Side-chain swaps in a nanobody against a RelE/ParE family toxin

An arginine in a loop just beyond the target's first strand stood out at this site, setting a positive charge beside a largely hydrophobic patch of strand and helix. The target was a type II toxin-antitoxin system RelE/ParE family toxin from Deinococcus, possibly one domain of it, and the binder was a nanobody. Nothing was measured in a lab: every structure was predicted, and every effect was judged from computation.

Target sequence: MPFVLYRRPNARRAAILDDLLAMADTGQQDAVNTAITMLSDLFEHGHRSSYAQKLQGLPIWELKSHARGGAKGSTRIYFYFRRNGDVVIVNAEIKAGNAPSAPLLREAALTALQDGQRS

Starting nanobody: QVQLQESGGGLVQAGGSLRLSCAASGRTFSIDAMGWFRQAPGKEREFVAAIRWSDGRTNYADSVKGRFTISRDNAKNTVYLQMNSLKPEDTAVYYCAAIVGPGGGVDYLYWGQGTQVTVSS

Residues are numbered sequentially along each chain, without an antibody numbering scheme. That arginine, R7, formed a salt bridge with D107 in the binder's CDR3. The backbones of binder D107 and L109 hydrogen-bonded to target strand residues L5 and F3, while framework residues F37, E44, R45 and W111 lay against the target helix bearing I36, T37, S40 and F43. Each step made swaps in the baseline, the best design up to then, and was compared with it.

Step 1 tried D107Y/Y108E in CDR3, and the modelled interaction got weaker. D107 had supplied the charge opposite target R7, and Y108 had covered target P2 and V4. The swaps removed that charge and put a carboxylate where a ring had met nonpolar residues. Either could have been costly, but the variant could not be placed reliably.

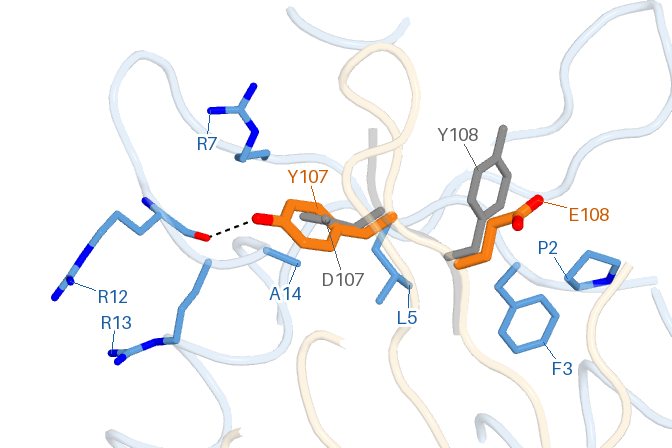
D107Y/Y108E near target P2, L5 and R7, with old side chains gray, new ones orange and target residues blue. The close-ups each come from a single predicted structure, whose polar contacts are dashed; only those that persist from model to model count as bonds in the text.

In step 2, Y108L/L109W was predicted to be harmless, though no real improvement. Leucine at 108 kept the contacts with target P2 and V4. Tryptophan at 109 preserved the backbone bond to target F3 and traded packing against it for a reach to I36 and L39. Both positions apparently tolerated another hydrophobic shape, and the baseline stayed unchanged.

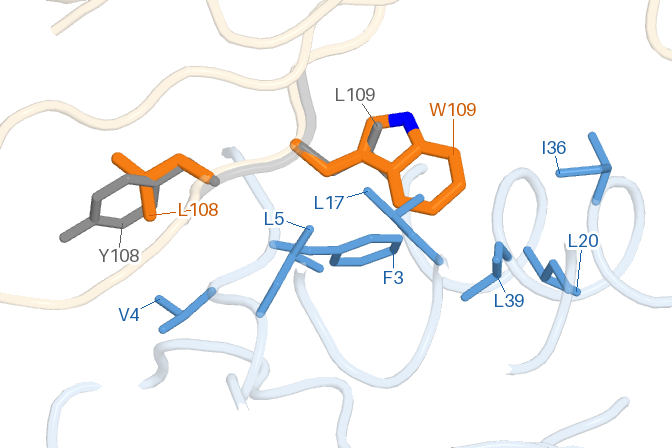
Y108L/L109W beside target F3, V4, L5, I36 and L39.

With A33T/I99T in step 3, the modelled interaction weakened. A33, in CDR1, had made no consistent contact, whereas I99, in CDR3, had rested on target L5 and L17. A hydroxyl may have suited those leucines poorly, though no dependable pose emerged to show it.

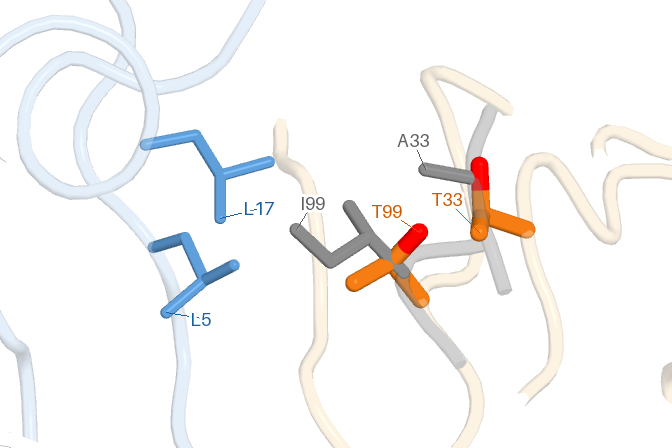
A33T/I99T near target L5 and L17.

Step 4, V106F/D107I, was predicted to be harmful. Binder V106 had only grazed target V4, so there was little contact to lose, but isoleucine at 107 could not form the salt bridge to target R7. The placement was uncertain, and a poor fit of the new ring remained possible too.

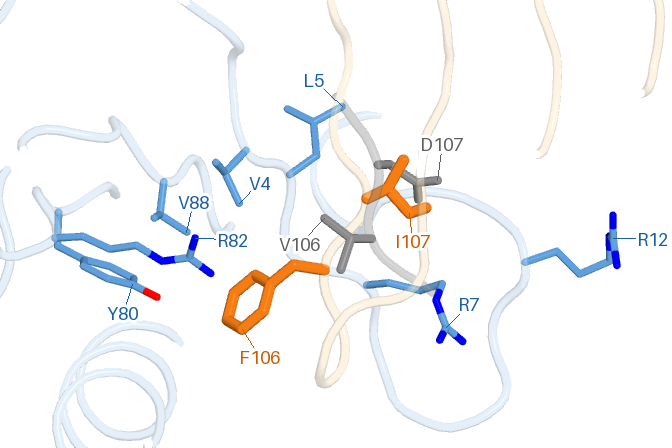
V106F/D107I near target V4, L5, R7 and R12.

D32R/D107Y followed in step 5 and gave a weaker modelled interaction. D32, in CDR1, had sat at the fringe of target R7 and R12. The swaps took two acids from this basic neighborhood and added a positive charge, a plausible drawback that the unsettled pose could not confirm.

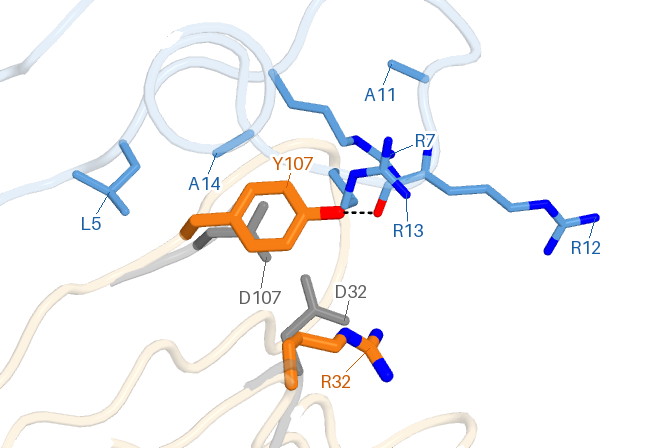
D32R/D107Y near target R7, R12 and R13.

Step 6 introduced L109T/Y110R, and the modelled interaction became much weaker. Binder L109 had nestled against target F3 and L5, and Y110 against P2. A short polar side chain and a charged one probably covered this nonpolar stretch badly, although the new contacts could not be established.

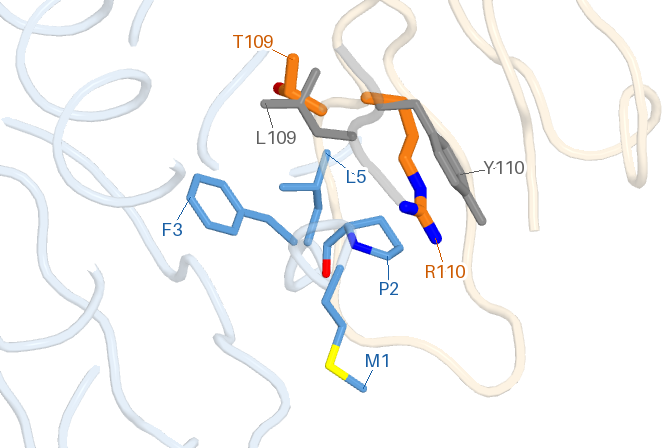
L109T/Y110R near target P2, F3 and L5, with the variant laid onto the earlier design's pose.

In step 7, G101R/L109W made the modelled interaction much stronger. G101, in CDR3, had lacked any lasting contact. Arginine there lay along target R7, despite their like charges, and hydrogen-bonded to the backbone of target R12. Tryptophan at 109 kept leucine's contacts with target F3 and L5 and extended to L20, I36 and L39, spanning strand and helices. Since the same tryptophan had brought no net gain alongside Y108L, the credit belonged to the pair, which entered the baseline.

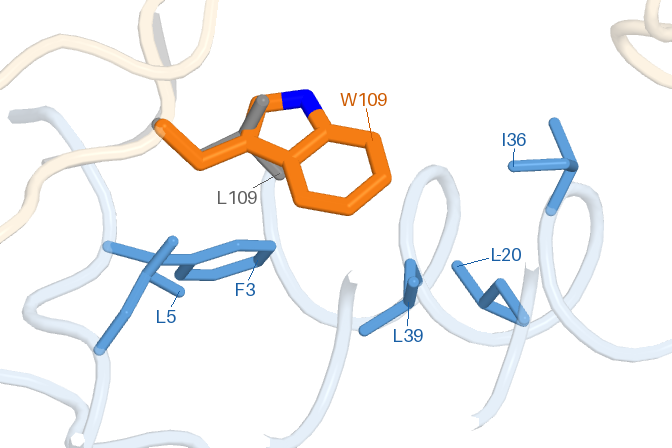
L109W among target F3, L5, L20, I36 and L39.

D107F/Y108M, in step 8, was predicted to be very harmful. In the new baseline, D107 hydrogen-bonded to the backbone of target A14. Phenylalanine lost that bond while spreading over target R7, R12 and R13, and methionine at 108 still met P2 and V4. Binder R101 lost its packing on R7 and its bond to R12, and binder A33 left target L17. The ring may have displaced better interactions than it made.

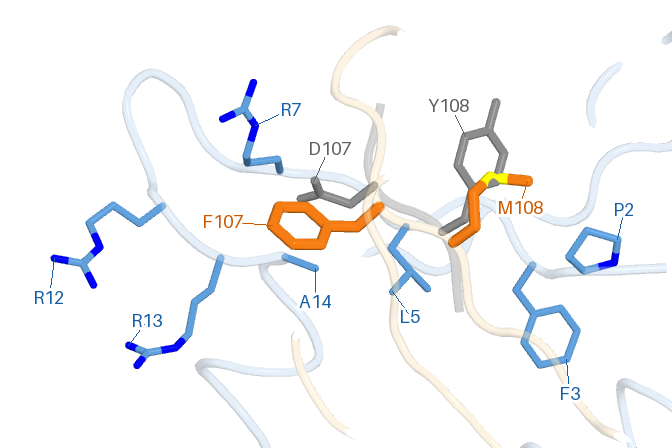
D107F/Y108M beside target P2, L5, R7, R12, R13 and A14.

After R57N/W109V in step 9, the modelled interaction was far weaker. R57, in CDR2, had formed a salt bridge with target D25, which neutral asparagine could not replace. Valine was presumably too short to fill the space W109 had occupied between target L5, L20, I36 and L39. No trustworthy pose was found, and the two losses could not be separated.

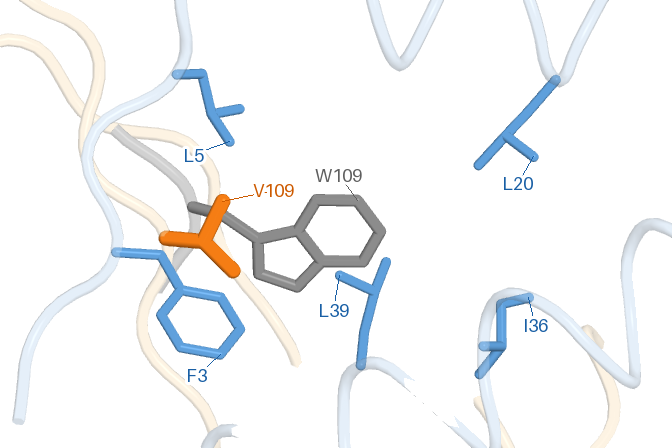
W109V near target F3, L5, L20, I36 and L39.

Step 10 tested I99L/D107L, with a sharp weakening of the modelled interaction. Leucine at 99 changed the branching of a side chain that had touched target L5 and L17. At 107 it resembled aspartate in shape but offered no hydrogen-bonding group to target A14. With the binder's position in doubt, both explanations stayed tentative.

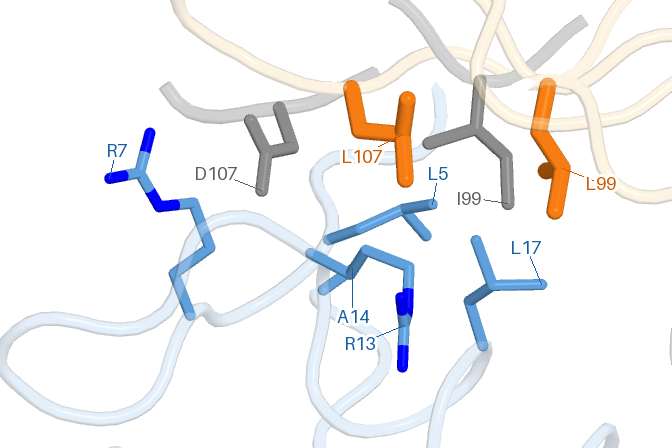
I99L/D107L near target L5, R7, A14 and L17.

R101K/Y110L, step 11, was predicted to be harmful. Leucine at 110 still touched target P2. Lysine at 101 kept a positive charge near target R7 but lost arginine's packing there and its bond to R12, and binder D107 let go of the A14 backbone. This suggested that arginine's flat, hydrogen-bonding tip offered something that charge alone did not.

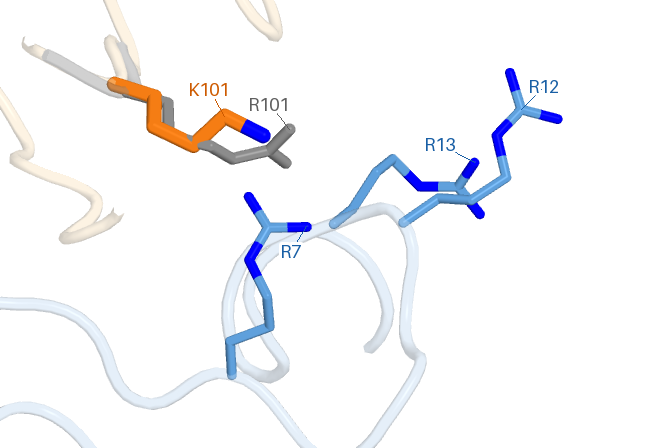
R101K beside target R7, R12 and R13.

Step 12 brought A33V/D107N, and the modelled interaction got much weaker. Valine at 33 touched target L17, as alanine had. Asparagine at 107 retained the backbone pairing with target L5 but not the bond to A14, and binder R101 no longer lay against R7. Aspartate's negative charge may have helped those two arginines sit together.

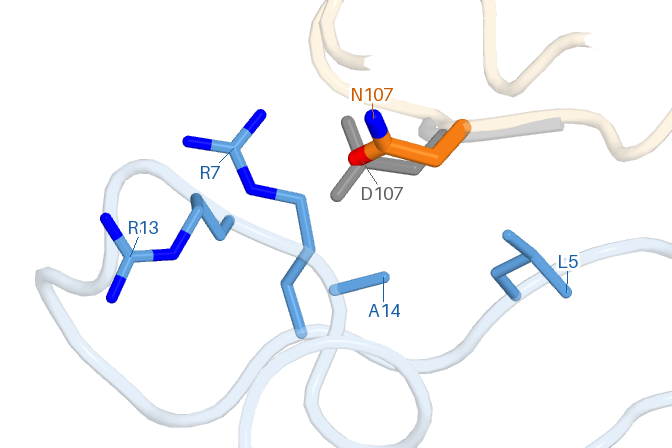
D107N beside target L5, R7, R13 and A14.

For D32S/D107E in step 13, the prediction was a large loss of binding strength. Binder D32 had only brushed target R12 and L17. Glutamate kept the charge at 107 but carried it one carbon farther out, perhaps too far for the bond to target A14. The pose was unreliable, and losing the acid at 32 could also have mattered.

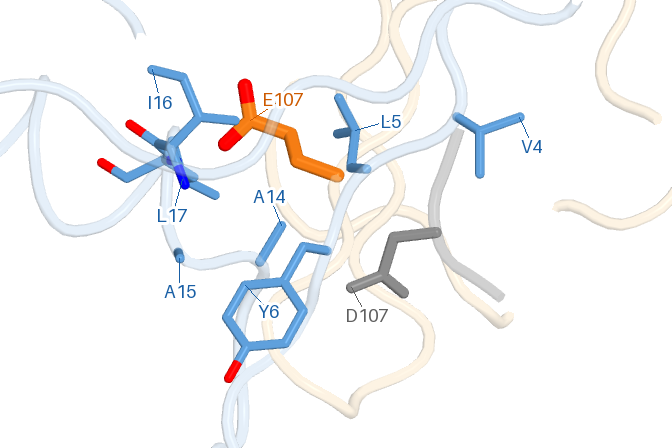
D107E near target L5 and A14, with the variant laid onto the earlier design's pose.

In step 14, R52Y/D107A weakened the modelled interaction. Tyrosine at 52, in CDR2, removed a like charge near target R13 and settled on L17 and L21, a favorable exchange on its face. Alanine at 107, however, lost both the packing and the bond to target A14, and binder R101 gave up its packing on R7 and its bond to R12. As with phenylalanine and asparagine, replacing D107 coincided with a loosening of R101.

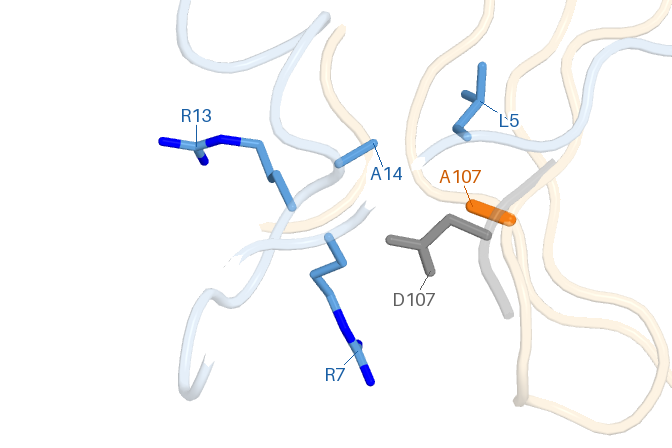
D107A beside target L5, R7, R13 and A14.

Step 15 combined I99V/Y108L, which was predicted to be helpful and became part of the baseline. Valine still touched target L5 and L17, and leucine still covered P2 and V4. Binder W109 gained target L17 as binder A33 lost it, while R101's packing on R7 and D107's bond to A14 disappeared. Smaller side chains may have let the tryptophan seat better, but the contacts did not clearly explain the gain.

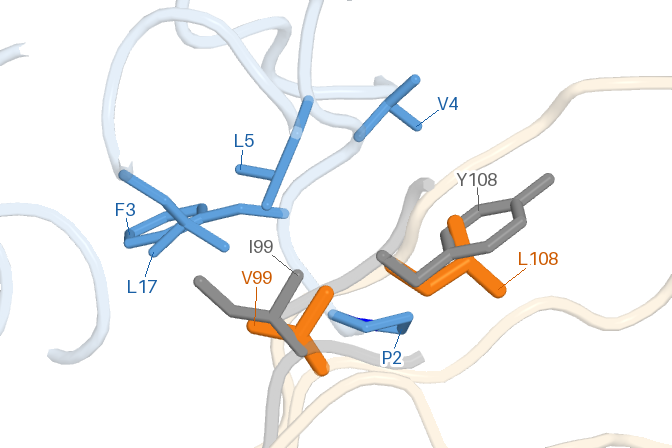
I99V/Y108L beside target P2, V4, L5 and L17.

With R52W/L108F in step 16, the modelled interaction became weaker. Tryptophan at 52 lay across target R13, L17 and L21, and phenylalanine at 108 met P2 and V4 just as leucine had. Binder R101, though, lost its bond to the target R12 backbone. As with tyrosine at 52, new packing came without a net benefit, possibly because added bulk shifted CDR3.

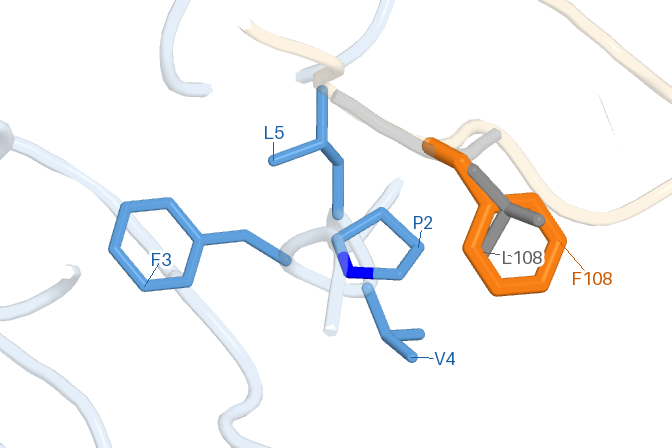
L108F beside target P2, F3, V4 and L5.

The best design was therefore that of step 15, carrying I99V/G101R/Y108L/L109W. Its modelled interaction was much stronger than the starting one, with moderate confidence in the predicted interface.

Final nanobody: QVQLQESGGGLVQAGGSLRLSCAASGRTFSIDAMGWFRQAPGKEREFVAAIRWSDGRTNYADSVKGRFTISRDNAKNTVYLQMNSLKPEDTAVYYCAAVVRPGGGVDLWYWGQGTQVTVSS

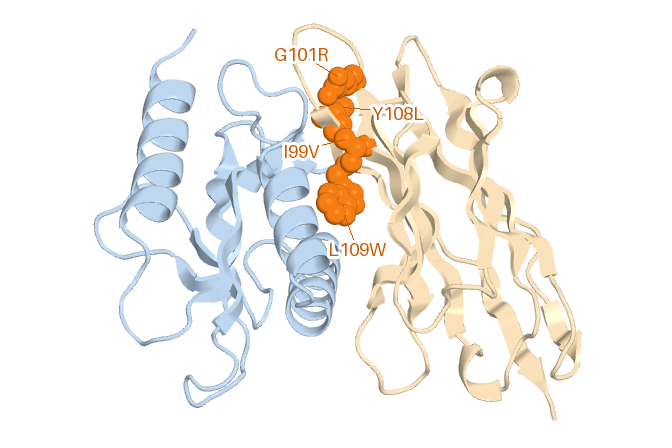
The whole final complex, with the target pale blue, the binder pale orange and the side chains changed from the start as orange spheres.

Against this target, the predictions favored a CDR3 that paired its backbone with target F3 and L5 and laid hydrophobic side chains around them. That meant tryptophan at 109, reaching target L17, L20, I36 and L39, with valine at 99, leucine at 108 and the original tyrosine at 110. At the basic loop they favored arginine at 101, bonded to the target R12 backbone, and aspartate at 107, salt-bridged to R7 in the final model. The unvaried framework residues F37, E44 to F47 and W111 held the target helix from N33 to F43.

The predictions argued above all against replacing D107, since every variant that did so fared worse, even with asparagine or glutamate. Designs with polar or charged swaps at 99 or 108 to 110, a small residue at 109, lysine at 101 or an aromatic at 52 also lost ground. Because swaps always came in pairs, each single-position preference remained an inference.